# Fitting a minibinder to the long helix of PHLDA2

A lone phenylalanine is the only aromatic side chain at this site on pleckstrin homology-like domain family A member 2 (PHLDA2). It sits on a long helix among aliphatic and charged residues, with a strand edge and an alanine-rich stretch nearby. Every structure and effect described here is computed, and none has been confirmed by experiment.

Target: MKSPDEVLREGELEKRSDSLFQLWKKKRGVLTSDRLSLFPASPRARPKELRFHSILKVDCVERTGKYVYFTIVTTDHKEIDFRCAGESCWNAAIALALIDFQNRRALQDFRSRQERTAPAALAAPAEAAEAAVAAAASEPSGPSPQPKPRTP

Starting binder: NEEVREAFEEYKEEGGEALFYIFAAALKESDELFVELPREYLRSMNLMEDTIEEAIKRTKEYAEEYLKEAQ

Predicted complex (target, then binder):
Amino acid sequence: MKSPDEVLREGELEKRSDSLFQLWKKKRGVLTSDRLSLFPASPRARPKELRFHSILKVDCVERTGKYVYFTIVTTDHKEIDFRCAGESCWNAAIALALIDFQNRRALQDFRSRQERTAPAALAAPAEAAEAAVAAAASEPSGPSPQPKPRTP
Amino acid sequence: NEEVREAFEEYKEEGGEALFYIFAAALKESDELFVELPREYLRSMNLMEDTIEEAIKRTKEYAEEYLKEAQ
């Protein structure tokens, strides 16, 4: 698969401000395979990154003839509100990229768990297998035992 | 069915890994009911139908890769 720096979509969307008036502020969005970056119009304001690792889902709240309103929900349950021109389809692009990221993470986690579970049996080099056979032959019963219950 | 649904509820907080595992289980069992759970989850996000189908297609590709490695 691909470089996390490959841009999947770039363009304009609006984010609702956290300020007292909750105004819609224009941002230039840059979507990659692992994050959405938001660049403000003002050169004094800092860009913001919403990394998919910290995003739970994208909810489309409302579609009107002019705007699609959607919310990004973080894993700690914060809600960040957006709107975009209906034909720009930002909510769909973000949702698909997020799902792809989550699928890749699940597959990678599966592979990591298999490597941890199997290396002694499957991928072990002959040296490790030979040593284990020698140890088993010289110590017919292991001394130790049962693990004790863990205390909290 | 019930096991898959319970796994889905447990993994929902982990950001979509449940979707992948549910889809992989559905493909392994060739059970159309299990394929419908991913669709229902995606519809709960109020996504358009064409977006849902694209997400299903992509998730299926990942699940097929997983099943090949499990064999």

The binder has 71 residues and four helices. Its fourth helix runs along the target from A92 to F110 and R111, its second meets target R105 to L107, and its M45 and N46 hold the strand at target C60. Each round makes one replacement in the current lead, which at first is the starting binder.

## The strand edge and the long helix

Problem: Round 1 makes M48P in the loop before the binder's fourth helix. Is this predicted to be good or bad for binding?

Solution: Neither, so the lead stays. M48 rests against target R63, whereas proline lies against A92 in a shifted pose. Binder N46 loses its backbone hydrogen bond to R63 and binder Y62 gains a hydrogen bond to D100, changes that may offset each other.

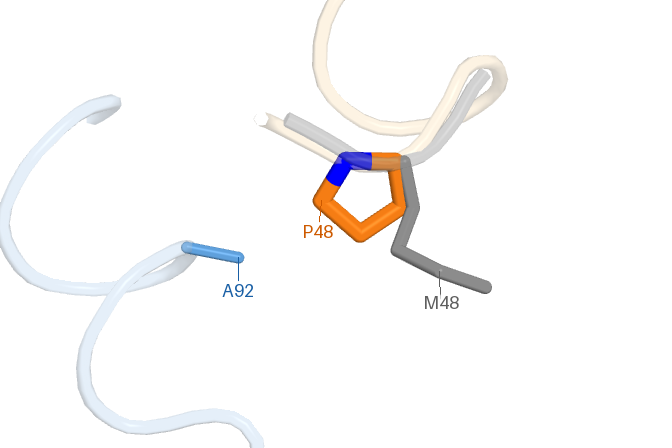
M48P beside target A92, with the old side chain in gray, the new one in orange and target residues in blue. Throughout, dashed lines are the polar contacts of just the one model drawn; the text follows the consensus of the predictions, so the two can differ.

Problem: Round 2 makes E17K in the binder's second helix. What is the predicted net effect on binding?

Solution: None, and the lead is unchanged. E17 forms a salt bridge with target R105 but also lies near the like-charged D109. Lysine keeps only the contact with A106 as the pose moves. Losing an attraction and a repulsion together plausibly comes out even.

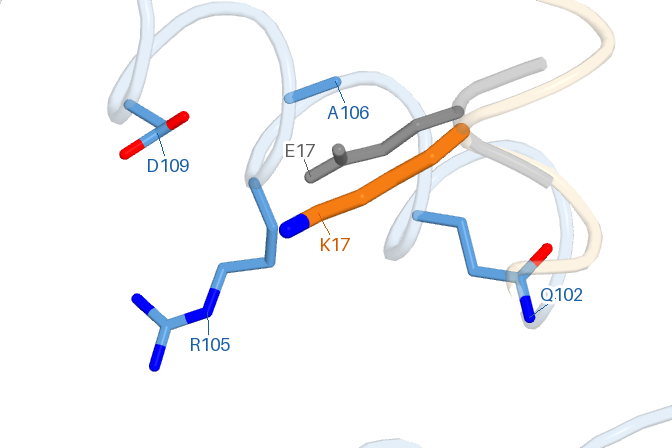
E17K with target Q102, R105, A106 and D109.

Problem: Round 3 makes E17S at the same position. Is it positive, negative or null for predicted affinity?

Solution: Null, most likely, so E17 stays. Serine only grazes target Q102 and A106, the pose shifts, and binder F20 leaves L107. With acidic, basic and small side chains faring alike, position 17 seems to contribute little on balance.

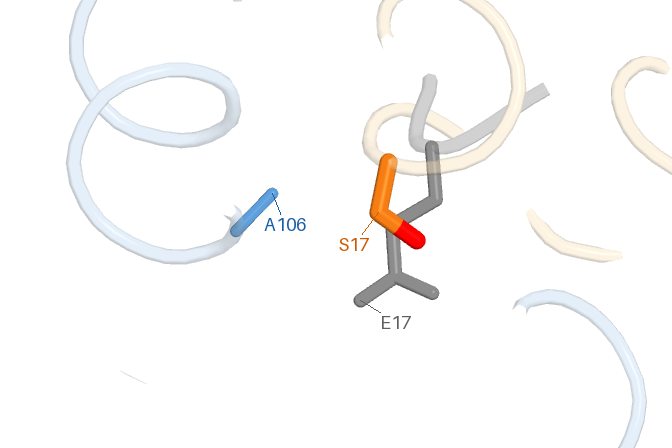
E17S next to target A106.

Problem: Round 4 makes E14Y in the binder's first helix. Is the binder predicted to bind better?

Solution: No, about the same, and the replacement is dropped. E14 has no stable contact, and tyrosine merely brushes target L56. In the altered pose, binder E69 makes a backbone hydrogen bond to Q114 and binder A70 meets F110, while F20 loses L107. The ring apparently finds little to cover.

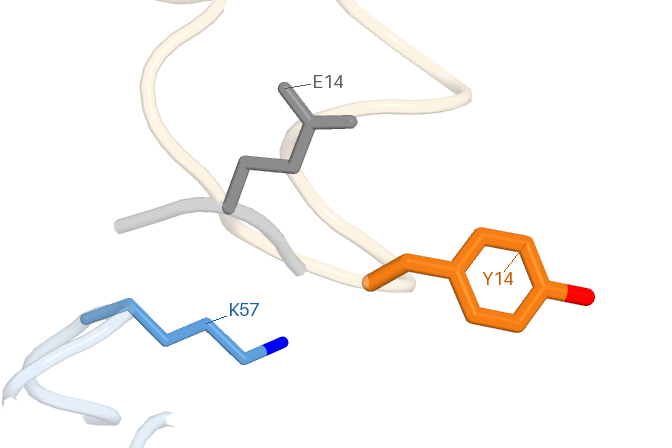
E14Y near target K57.

Problem: Round 5 makes E69R near the end of the binder's fourth helix. Good or bad for predicted binding?

Solution: Good, and this becomes the current lead. Charge does not explain it, since a salt bridge with target R111 gives way to contact between like charges. The pose moves, however, and R69 makes a backbone hydrogen bond to Q114. Binder Y21 now lies on A106 and hydrogen-bonds to its backbone, and E17 settles against R105. These gains may outweigh the loss of the F20 contact with L107 and the R58 salt bridge with D100.

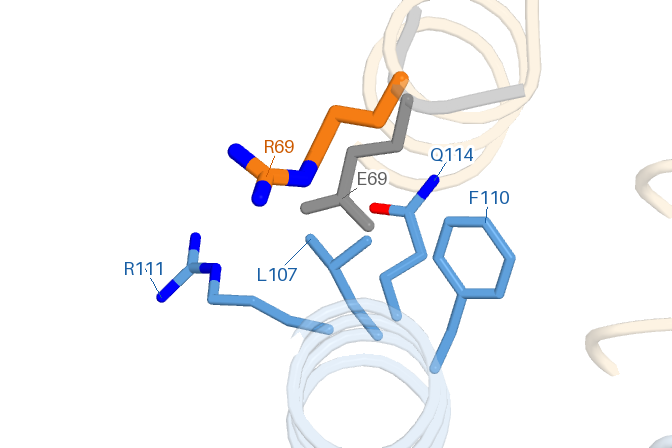
E69R among target L107, F110, R111 and Q114.

## The binder's first helix and turn

Problem: Round 6 makes A7Y in the binder's first helix. What net effect on binding is predicted?

Solution: A net loss, so A7 stays. The alanine has no steady target contact, and the variant cannot be placed reliably on the target. A large ring may crowd its surroundings, but there are no new contacts to confirm that.

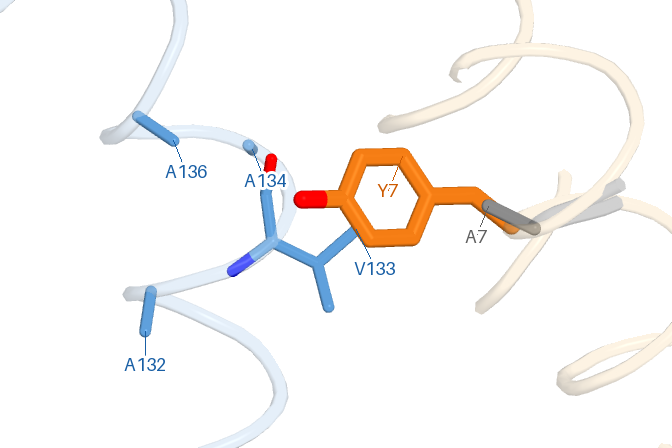
A7Y laid onto the earlier pose, with target A132, V133, A134 and A136.

Problem: Round 7 makes G15F in the turn after that helix. How does it rate for predicted affinity: positive, negative or null?

Solution: Strongly negative, most likely, and the lead holds. G15 lightly touches target L56, while the phenylalanine variant yields no trustworthy pose. Glycine allows backbone angles that other residues resist, so the turn may need its flexibility or its small size.

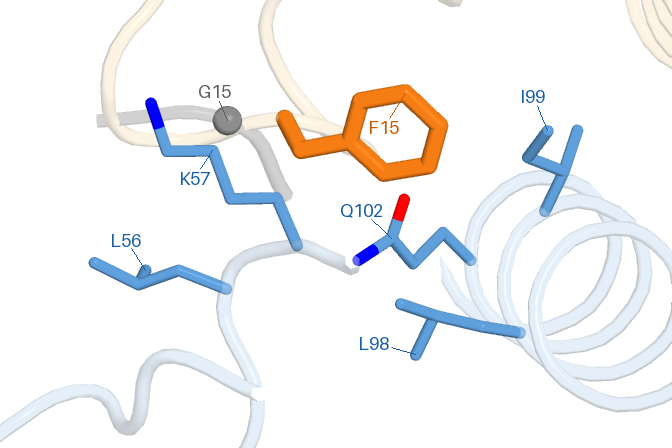
G15F laid onto the earlier pose, with target L56, K57, L98, I99 and Q102.

Problem: Round 8 makes E13I in the binder's first helix. Does the model expect better binding?

Solution: No, worse, so E13 is kept. Glutamate skims target K57, whereas isoleucine leans on P125 in a shifted pose. Binder E17 loses its close contact with R105, F20 leaves N103, and Y21 loses its hydrogen bond to A106. The new hydrophobic contact seems a poor trade for that hold on the long helix.

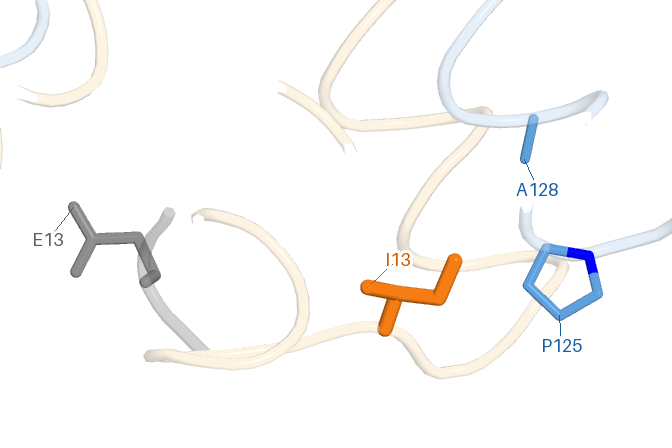
E13I with target P125 and A128.

Problem: Round 9 makes G16H at the start of the binder's second helix. Is the predicted effect on binding good or bad?

Solution: Very bad, and the lead is unchanged. G16 just reaches target L56 and Q102, and with histidine the complex has no dependable pose. As at position 15, there may be no room for a ring.

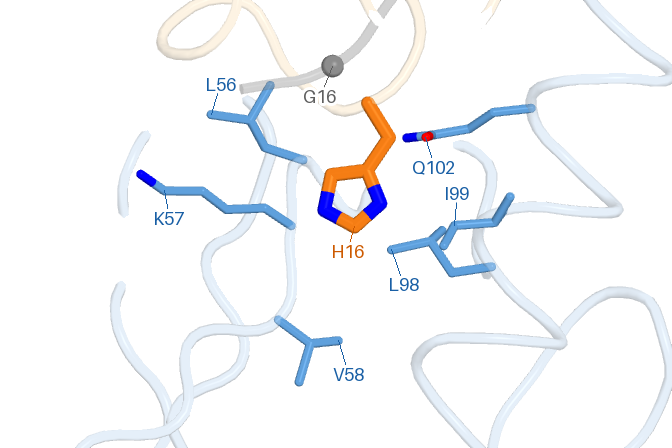
G16H with target L56, K57, V58, L98, I99 and Q102.

## The strand edge, the alanine-rich stretch and the phenylalanine

Problem: Round 10 makes M48E in the loop before the binder's fourth helix. What is the net effect on modelled binding?

Solution: A net gain, and E48 joins the current lead. Both methionine and glutamate make only glancing contact with target R63 here, so the contacts alone do not explain it. Attraction to the arginine is a reasonable inference, and fits the lack of gain from uncharged proline.

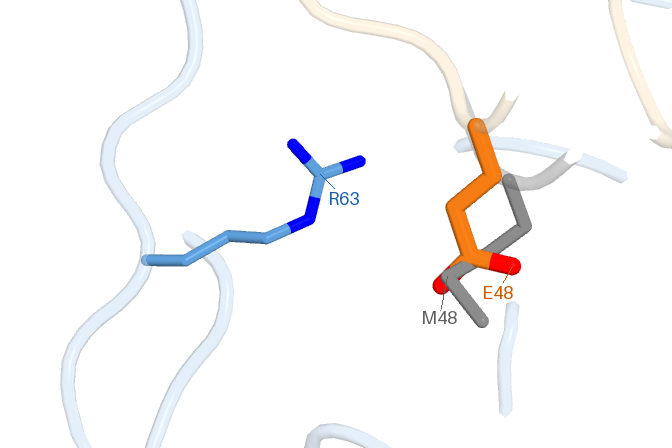
M48E beside target R63.

Problem: Round 11 makes Y11W in the binder's first helix. Positive, negative or null for expected affinity?

Solution: Strongly negative, most likely, so Y11 stays. Tyrosine lies against target A128 and A129, but tryptophan finds no lasting contact. The pose shifts, binder E3 leaves A136, and Y21 loses its hydrogen bonds to A106 and R113, although R58 regains its salt bridge with D100. The larger ring probably fits this alanine surface poorly.

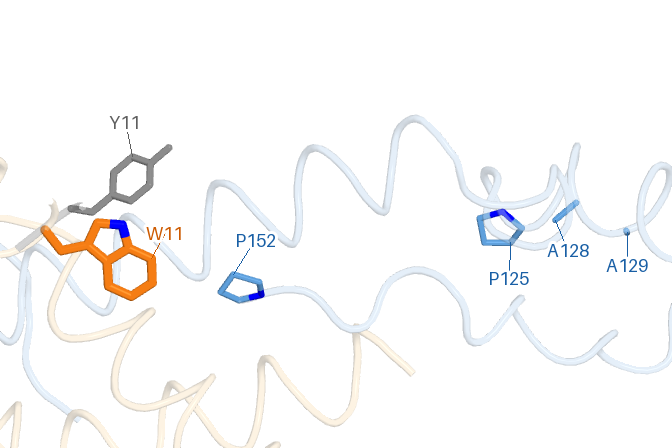
Y11W with target P125, A128, A129 and P152.

Problem: Round 12 makes A70N near the binder's C terminus. Is binding predicted to improve?

Solution: No, it worsens, and A70 is retained. Both residues rest on target F110, so no lost contact accounts for it. A polar amide may suit that ring less than a methyl group does, and asparagine is also a poorer helix former.

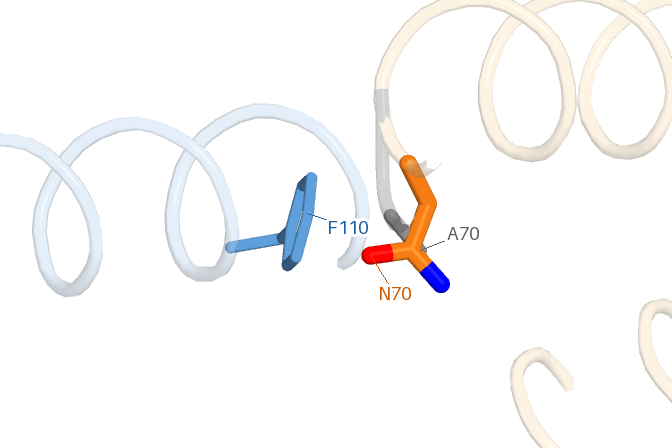
A70N against target F110.

Problem: Round 13 makes Y21W in the binder's second helix. Good or bad for computed binding?

Solution: Bad, so the lead stands. Y21 contacts target A106, A126 and E130, and hydrogen-bonds to R113 and the A106 backbone. Tryptophan keeps only the nonpolar contact with A106, which suggests that the tyrosine hydroxyl matters. As the pose moves, binder R58 pairs with D100, but Y62 loses its hydrogen bond there, E3 leaves A136, and R69 no longer lies against R111.

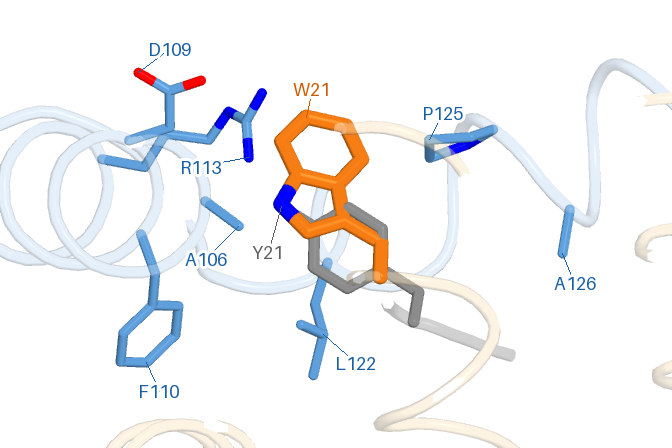
Y21W with target A106, D109, F110, R113 and A126.

Problem: Round 14 makes K28Y farther along that helix. What is the expected net effect on binding?

Solution: A large net loss, and K28 stays. Neither residue holds a stable target contact, so the effect looks indirect. The shifted pose restores binder R58's pairing with D100 but loses the hydrogen bonds from Y21 to A106 and from Y62 to D100, along with E3's contact with A136. Why the pose moves is unclear.

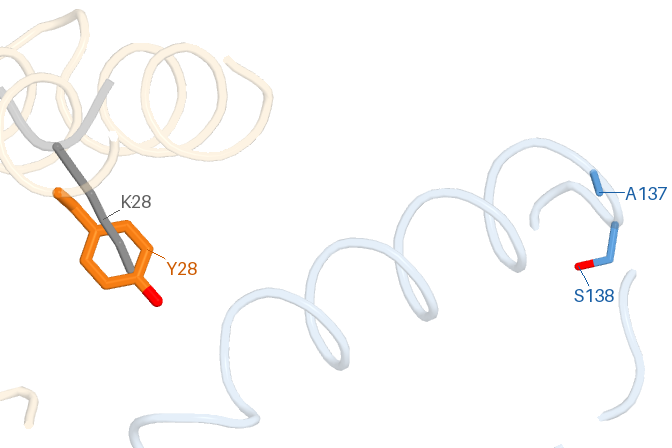
K28Y near target A137 and S138.

## The long helix and the binder's turn

Problem: Round 15 makes Y62F in the binder's fourth helix. Is it positive, negative or null for modelled affinity?

Solution: Positive, most likely, and it enters the current lead. Y62 hydrogen-bonds to target D100 and lies against D100, N103 and R104. Phenylalanine keeps N103 and R104, while binder R58 regains its salt bridge with D100. Removing the hydroxyl may free the aspartate for a charged partner. That bridge also appears in rounds 11, 13 and 14, so it is evidently not enough when other contacts are lost.

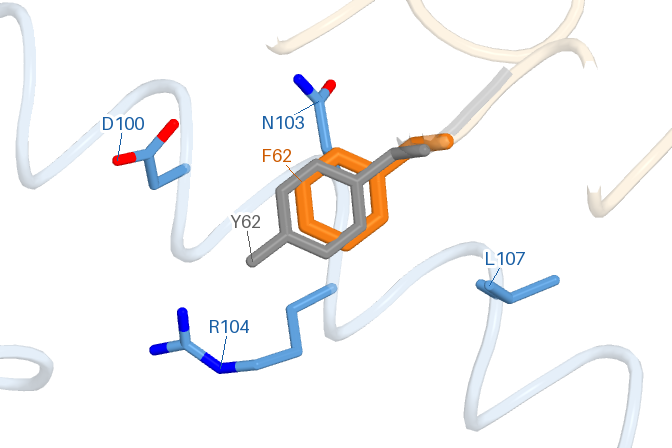
Y62F with target D100, N103, R104 and L107.

Problem: Round 16 makes A18P in the binder's second helix. Should the binder bind better, according to the prediction?

Solution: No, far worse, so A18 remains. The alanine makes no steady target contact, and the proline variant has no credible pose. Proline lacks a backbone NH and probably distorts the helix that carries F20 and Y21.

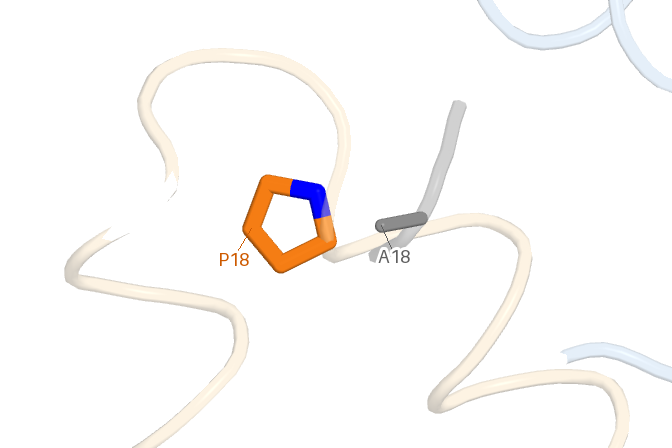
A18P laid onto the earlier pose, with no target residue close enough to draw.

Problem: Round 17 makes R69E in the binder's fourth helix. Is that good or bad for predicted binding?

Solution: Good, and it becomes the current lead. Arginine lies against the like-charged target R111 and makes a backbone hydrogen bond to Q114, while glutamate instead forms a salt bridge with R111. This reverses round 5, yet both steps are predicted gains. The binder now carries E48 and F62, so one possibility is that arginine helped by shifting the pose and is no longer needed for that.

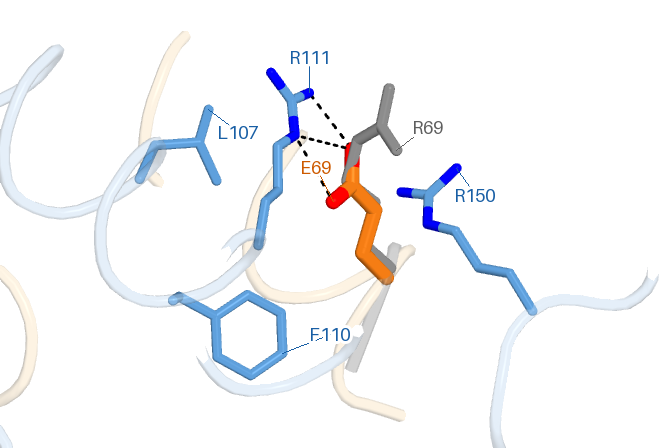
R69E with target L107, F110, R111 and R150.

Problem: Round 18 makes E14G in the binder's first helix. What is the net effect on computed binding?

Solution: A large net loss, so E14 is kept. Glutamate brushes target L56, and glycine has no steady contact. The pose shifts and binder F20 gains L107, but E17 parts from R105 and Y21 loses its hydrogen bond to A106. Since tyrosine was tolerated here earlier, the likelier cause is glycine loosening the helix rather than the loss of charge.

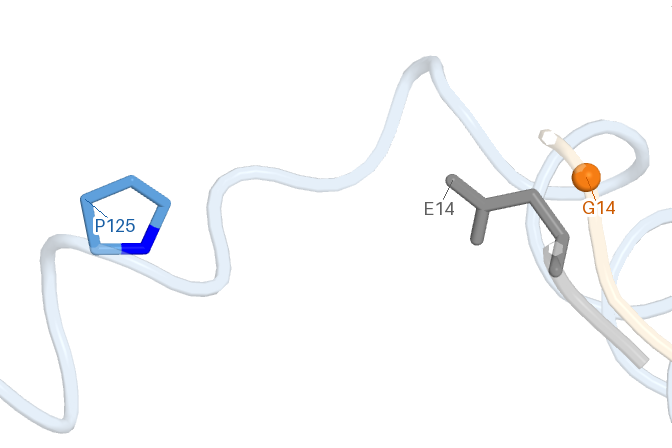
E14G near target P125.

## What the target wants from a binder

The best design is the lead from round 17. It differs from the start only by M48E and Y62F, and is predicted to bind far better, with a confidently modelled interface.

Final binder: NEEVREAFEEYKEEGGEALFYIFAAALKESDELFVELPREYLRSMNLEEDTIEEAIKRTKEFAEEYLKEAQ

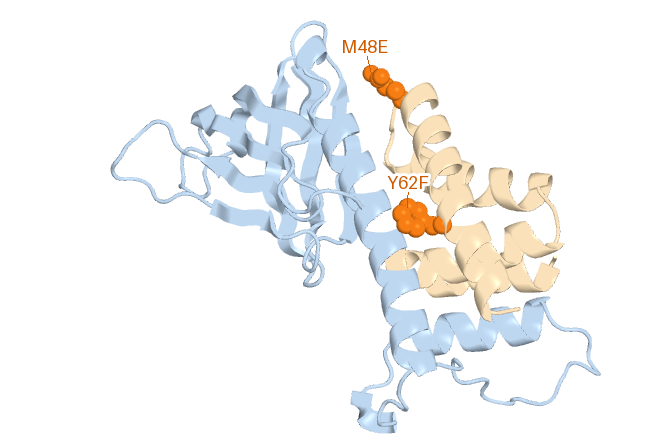
The final complex, with the target in pale blue, the binder in pale orange and the changed side chains as orange spheres.

The predictions favor a fourth helix that follows the target's long helix closely. Binder T51, E54 and A55 cover target A92, L96 and I99, R58 pairs with D100, and T59 hydrogen-bonds to N103, though none of these is varied here. Phenylalanine is preferred over tyrosine at 62, against N103 and R104. Binder Y66 and a small, nonpolar A70 cover F110, while E65 and E69 pair with R111, the charge preference at 69 depending on context.

At the strand edge, binder M45 and N46 hydrogen-bond to the C60 backbone, and an acid is favored at 48, where it forms a salt bridge with R63 in the final model. Tyrosine beats tryptophan both at 11, on target A128, and at 21, whose hydrogen bond to the A106 backbone disappears in several weaker variants. Position 17 appears tolerant.

The predictions disfavor rings in place of binder G15 and G16, helix breakers at 14 and 18, asparagine at 70, and large hydrophobic replacements at 7, 13 and 28, even though those last positions have little direct contact with the target.